The binder covered a surface of a DUF4286 domain-containing protein made up of the edge of a β-sheet, the adjoining face of that sheet, and a helix running alongside. Every structure and outcome below came from computation, so statements about binding describe the quality of a modelled interface and were never tested by experiment.

Target sequence: MIVYNTTFHAHNDAVERFLEWLRAEYIPKATVDGRLSEPRLTLVLNAEESDGRNYSLQFRASDVDTLRAWYEEVGDDLVEEMAKRFGHQVAGFSTLLEEVDL

Starting binder sequence: KRRILLYQFFFYDDDDGSLKKVYVYQDEDGKNITVIVKDKDGNDVDDDTTKQALKKMKKVPDIPKFIIELLKQ

Predicted complex (target, then binder):
């Protein structure tokens, strides 16, 4: 299983509106076709002072090819919509992680 | 067989208002990392836009520093 992690930096004055949009639009649209599942949103706890907050949003996908197809078909449009809605108030950093059995 | 996308960073350009993306790829041989900055249409960006990307990436603490160093080159 693959975990798709995006860490978002959202400026303090946009945080509440950004989280509402993630819950109402981003997450439902990202998961509607079932290629991404099990959304997990967490606040990144760090000591570094900043004009915003960092939030990690994770999804699970079956494999890298599925995630790549989703990104090309759905993900790019969602990121573009996010940028248009929030402008420079939000930026994101995405990584791919592979689950390791415990 | 293919380049593997390891990381992606997006931001909104202060100068022209458009979406910009930083892509970090690993070559199939696993030895080379390529960092590419593109606009929303897939075109290359100028040095000033690359400097803006660096400034904005520093606000996200989870970004590996080697990516920052590669962009400076």
């Amino acid at each position: 299983m693959i975990v798709y992690n995006t860490t978002f930096h959202a400026h303090n004055d946009a945080v509440e509106r950004f989280l509402e949009w993630l819950r109402a639009e981003y997450i439902p649209k990202a998961t509607v076709d079932g290629r991404l599942s099990e959304p997990r949103l967490t606040l990144v706890l760090n000591a570094e002072e900043s004009d915003g907050r960092n939030y990690s949003l994770q999804f699970r996908a079956s494999d890298v090819d599925t995630l790549r197809a989703w990104y090309e078909e759905v993900g790019d449009d969602l990121v573009e919509e996010m940028a248009k809605r929030f402008g420079h108030q939000v930026a994101g950093f995405s990584t791919l992680l592979e689950e390791v059995d415990l | 067989k293919r380049r593997i996308l390891l990381y992606q960073f997006f931001f909104y350009d202060d100068d022209d208002g458009s979406l910009k993306k930083v892509y970090v790829y690993q070559d199939e041989d696993g030895k080379n990392i390529t960092v590419i900055v593109k606009d929303k249409d897939g075109n290359d960006v100028d040095d000033d836009t690359t400097k803006q990307a660096l400034k904005k990436m520093k606000k996200v603490p989870d970004i590996p520093k080697f990516i920052i160093e590669l962009l400076k080159q």

The binder's first strand paired with the target's sheet through backbone hydrogen bonds, from its Gln8 to target Ser94 and from its Phe10 to target Gly92. Its second strand lay against the target helix, while a loop and the second helix gathered around target Phe93. All mutations were in the binder. Each design was made from, and compared with, the best one so far, called the incumbent.

The first design carried L6F, in the first strand, where Leu6 only grazed target Ser94, Thr95 and Leu96. Predicted binding was essentially unchanged, and the starting design remained the incumbent. The phenylalanine brushed the same three residues, so its larger ring apparently found no extra surface to bury.

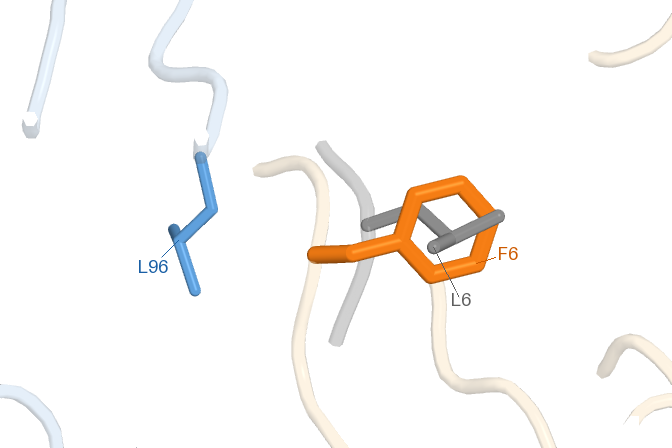
L6F beside target Leu96, with the old side chain in gray, the new one in orange and the target's residues in blue. In every panel, a dashed line is a polar contact in that particular model; the text goes by what most predictions agree on, which may be fewer bonds.

The next design combined Y7N, F10L and Y12D along the first strand. Tyr7 had rested on target Phe93 and Thr95, Phe10 had sat among target Phe8, Val79, Met82, Ala91 and Gly92, and Tyr12 had covered target Ala83 and Gly87. Predicted binding was weaker, and the mutations were dropped. The binder could no longer be placed reliably. Removing three aromatic rings probably cost much nonpolar contact, although the blame could not be divided among them.

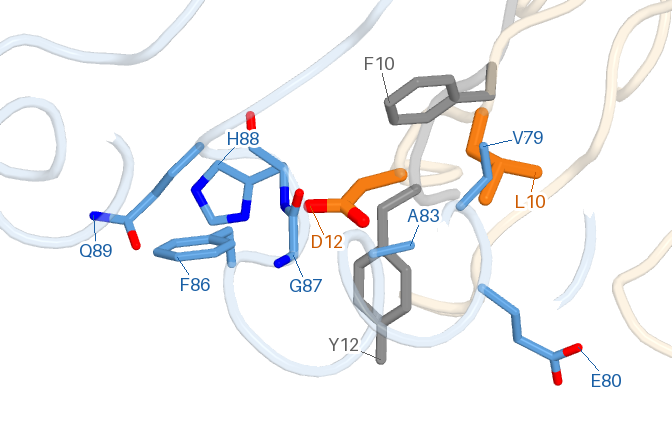
F10L and Y12D laid onto the earlier design's pose, near target Val79, Glu80, Ala83, Gly87 and His88.

F10Y alone added a hydroxyl to the ring that nestled against target Phe8, Val79 and Met82. The result was a predicted loss, so phenylalanine stayed. No dependable bound arrangement emerged, but a plausible reason was that this nonpolar pocket would strip water from the hydroxyl without offering a good hydrogen bond in return.

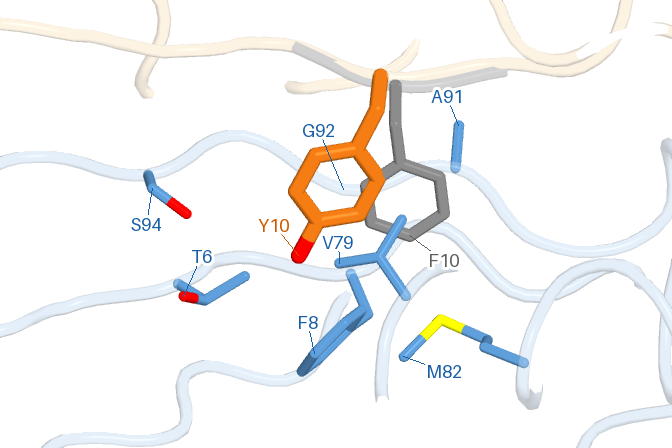
F10Y among target Phe8, Val79, Met82, Ala91 and Gly92.

Another design joined F10Y to D14E and K21L. Besides the pocket residue, these altered Asp14, a loop residue that skimmed target His88, and Lys21, which reached from the second strand to form a hydrogen bond with target Tyr71 and a salt bridge with target Asp76. Binding was predicted to be weaker, and the incumbent stood. The binder's position was uncertain, and since F10Y had been unfavorable by itself, little could be learned about its two companions.

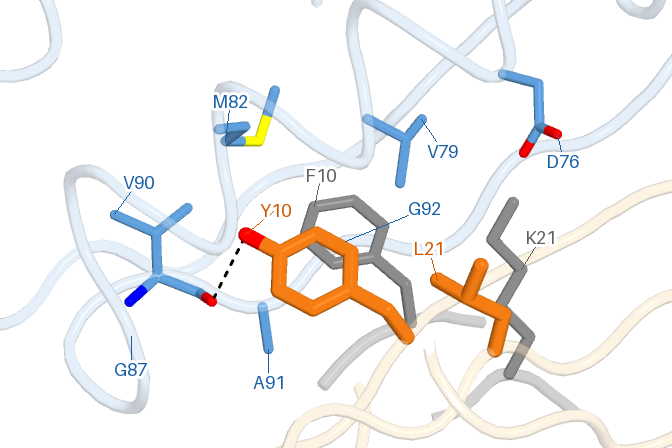
F10Y and K21L with target Asp76, Val79, Met82 and Ala91.

L54I changed a residue in the binder's first helix that had no lasting contact with the target. It brought a predicted gain, and this design became the incumbent. Ile54 made no regular contact either, so the contacts did not explain the result. Moving the side chain's branch point may have adjusted packing within the binder.

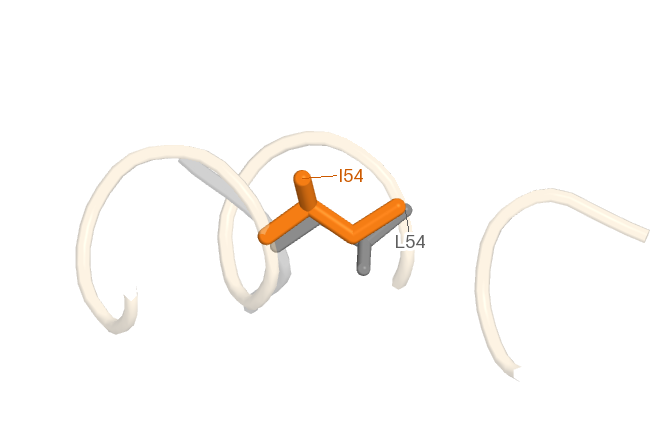
L54I, with no target residue near enough to be drawn.

Y12Q and L19F were then made together. Tyr12 lay against target Gly87 and His88, while Leu19, in the second strand, met Val79, Glu80 and Ala83 on the target helix. Predicted binding was far weaker, and neither mutation was kept. With no trustworthy model of the complex, the cause stayed open: a rigid ring at position 19 may have crowded the helix, or glutamine may have covered the target loop poorly.

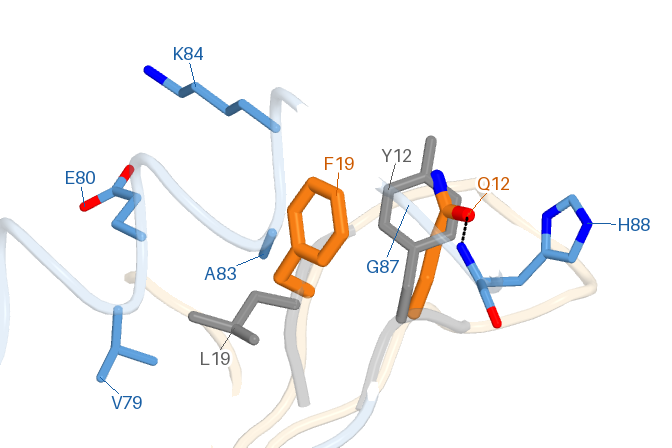
Y12Q and L19F near target Val79, Glu80, Ala83, Gly87 and His88.

D62N removed the charge from a loop aspartate that touched target Thr7 and hydrogen-bonded to it. The prediction hardly moved, and the incumbent kept Asp62. The asparagine merely brushed target Phe93, and binder Lys59 lost its packing against target His9. Those lost contacts seemed to contribute little, or else were offset by something unseen.

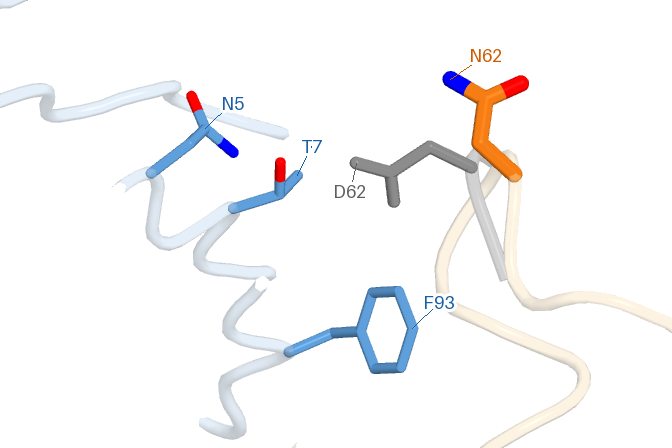
D62N with target Asn5, Thr7 and Phe93.

F9W enlarged a first-strand ring that lay across target Ala91, Gly92 and Phe93. A large predicted loss followed, and the mutation was discarded. The binder had no well-defined placement, which suggested that the space over this target strand accommodated a phenyl ring but not the bulkier indole of tryptophan.

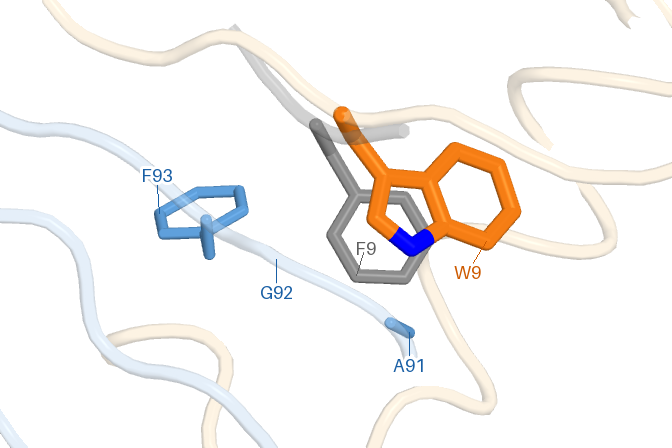
F9W beside target Ala91, Gly92 and Phe93.

The following design paired F11T with L19K. Phe11, in the first strand, had only glancing contact with target Ala91, whereas Leu19 leaned on target Val79, Glu80 and Ala83. Predicted binding fell sharply, leaving the incumbent in place. The complex was too uncertain to read contacts from. Lysine may have suited the nonpolar Val79 and Ala83 poorly despite the nearby glutamate, and Phe11 may have supported the binder's own fold.

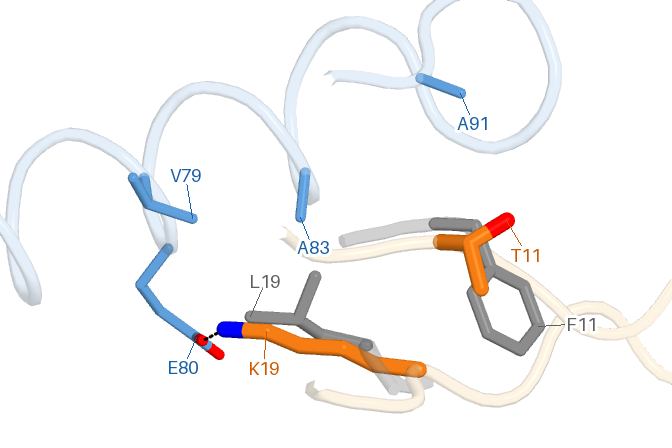
L19K and F11T with target Val79, Glu80, Ala83 and Ala91.

V60I added one carbon to a loop residue whose only packing partner on the target was Thr7. Predicted binding became far stronger, and the design took over as incumbent, with L54I retained. Ile60 reached target His9, Gly92 and Phe93 as well as Thr7. Nearby, the backbone of binder Lys59 gained a hydrogen bond to target Asn54, while binder Pro61 lost contact with that residue. The longer side chain probably filled a gap on the sheet face while preserving valine's branched shape.

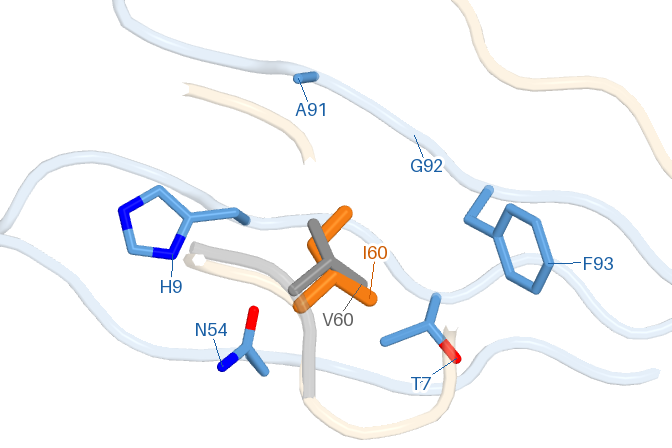
V60I among target Thr7, His9, Asn54, Gly92 and Phe93.

F11Y, D14Q and K59R came next. Phe11 and Asp14 lightly touched target Ala91 and His88, respectively. Lys59, in the first helix, lay against target His9 and formed a salt bridge with target Asp51, in addition to its backbone bond to Asn54. The design showed a large predicted loss and was set aside. No reliable pose was available to explain it. Arginine's broad tip might have fitted less well than lysine's, but either of the other mutations could have been responsible.

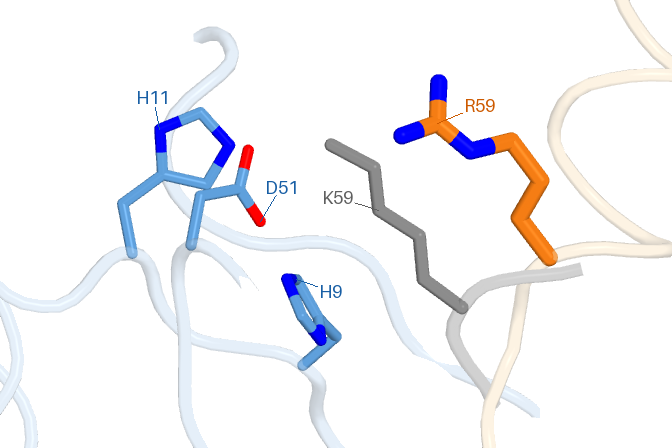
K59R laid onto the earlier design's pose, near target His9, His11 and Asp51.

Y12V and I63V shortened two side chains: Tyr12, then against target Ala83, Gly87 and His88, and the loop residue Ile63, against target Phe93. Predicted binding was stronger, and both entered the incumbent. Each valine kept its predecessor's partners, so the contacts neither explained the gain nor singled out one mutation. Valine's preference for β-strands may have helped at position 12, where a ring was evidently unnecessary.

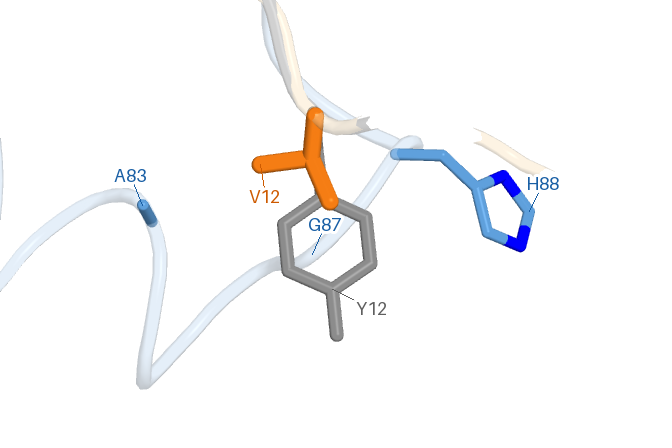
Y12V beside target Ala83, Gly87 and His88.

A further design carried F9L, K59P and I67K. Phe9 had spanned target Ala91, Gly92 and Phe93, Lys59 had engaged target His9, Asp51 and Asn54, and Ile67 had touched target Phe93 from the second helix. Binding was predicted to be much weaker, so none was adopted. The binder shifted, Leu9 retained only Phe93, and neither Pro59 nor Lys67 held a persistent contact. Binder Phe10 also lost target Ala91, Lys21 its hydrogen bond to target Tyr71, and Ile60 its contact with target Thr7. Thinner packing around Phe93, the missing salt bridge and a proline in a helix were all plausible causes.

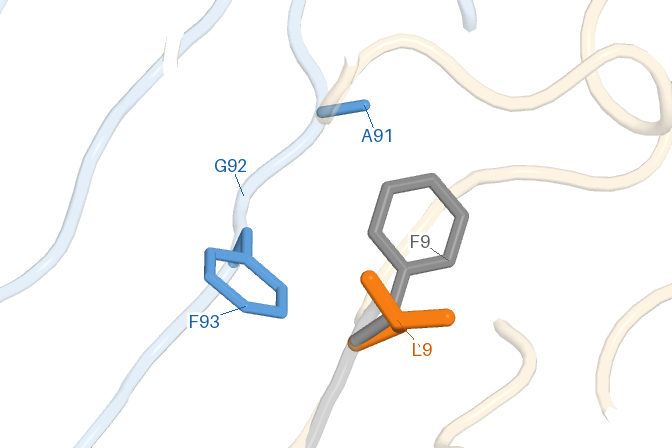
F9L with target Ala91, Gly92 and Phe93.

L5K, Y7H and K21Y altered the first two strands. Leu5 had no consistent target contact, Tyr7 rested on target Phe93 and Thr95, and Lys21 made its polar links to target Tyr71 and Asp76. Together they gave a predicted gain and a new incumbent. His7 kept the tyrosine's packing partners and added hydrogen bonds to target Thr95 and the backbone of target Ser94. Tyr21 traded the polar links for packing on target Val79, and Lys5 grazed target Tyr71 and Leu96. Elsewhere, binder Leu6 formed a backbone hydrogen bond with target Leu96, and binder Met57 met target Phe93. Longer strand pairing and new packing probably outweighed the approach of binder Arg2 to the likewise positive target Arg68, though no single mutation could be credited.

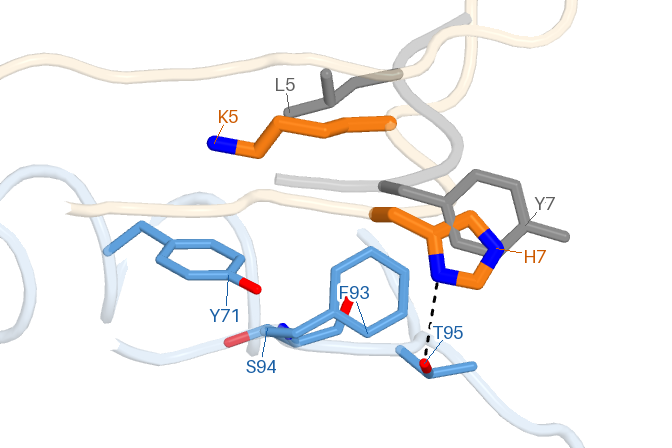
Y7H and L5K near target Tyr71, Phe93, Ser94 and Thr95.

Q8I replaced a first-strand glutamine whose contact in the incumbent was its backbone hydrogen bond with target Ser94. Predicted binding weakened, and Gln8 was retained. Ile8 kept that bond and touched target Phe93, while binder Leu6 and His7 gained contacts with target Tyr71. However, Leu6 lost its backbone bond to Leu96, and His7 lost both its Phe93 packing and its bond to Ser94. The isoleucine appeared to win contact at the expense of the strand's alignment.

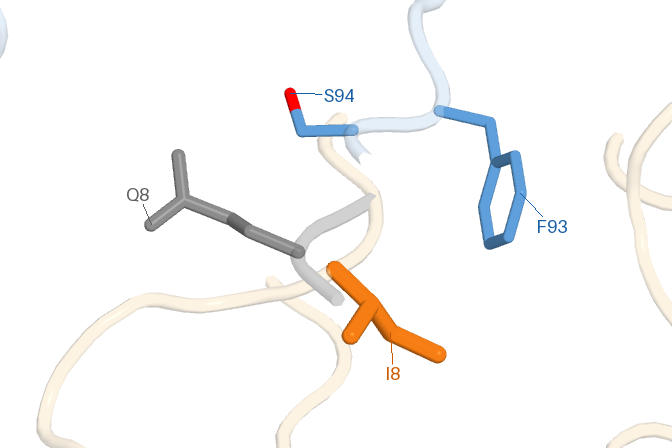
Q8I beside target Phe93 and Ser94.

H7D and F10L changed the histidine that engaged target Phe93, Ser94 and Thr95, and the phenylalanine in the pocket by target Phe8, Val79 and Met82. The predicted loss was large, and the incumbent held. Asp7 still lay against Phe93 and Thr95 but made neither hydrogen bond. Leu10 kept Val79 and Gly92, including the backbone bond, but no longer reached Phe8, Met82 or Ala91. Binder Leu6 lost its bond to target Leu96 and Tyr21 its contact with target Val79, although Asp62 gained target Phe93 and Arg2 moved away from target Arg68. An underfilled pocket and looser strand pairing probably both contributed.

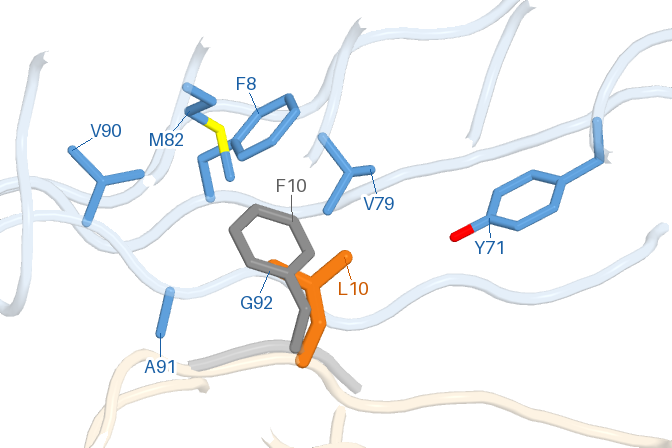
F10L among target Phe8, Val79, Met82, Ala91 and Gly92.

The best design overall carried L5K, Y7H, Y12V, K21Y, L54I, V60I and I63V. Its interface was modelled with confidence, and its predicted binding was far stronger than that of the starting design.

Final binder sequence: KRRIKLHQFFFVDDDDGSLKYVYVYQDEDGKNITVIVKDKDGNDVDDDTTKQAIKKMKKIPDVPKFIIELLKQ

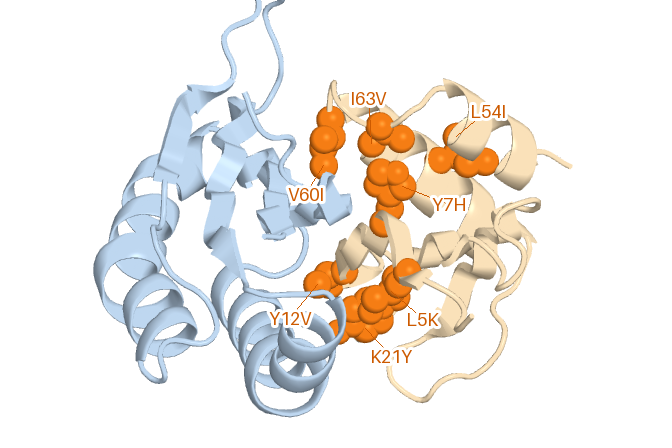
The whole final complex, with the target in pale blue, the binder in pale orange and the side chains that differ from the start as orange spheres.

For this target, the predictions favored a binder strand that paired with the sheet edge, with backbone hydrogen bonds from positions 6, 8 and 10 to target Leu96, Ser94 and Gly92. Along that strand they favored phenylalanine at 10, in the pocket lined by target Phe8, Val79 and Met82, and phenylalanine at 9, over target Ala91 to Phe93. On the sheet face they preferred isoleucine to valine at 60, among the nonpolar binder residues Met57, Val63, Pro64 and Ile67 surrounding target Phe93. Away from the interface, isoleucine was preferred to leucine at 54. A hydrogen-bonding histidine at 7, valines at 12 and 63, and tyrosine at 21 were favored only as parts of combinations.

The predictions argued against a hydroxyl on the ring at 10, a larger ring at 9 and isoleucine at 8. Less directly, because other mutations came along each time, they argued against shrinking either phenylalanine to leucine, placing charge at 7, 19 or 67, and replacing Leu19 on the target helix or Lys59 opposite target Asp51.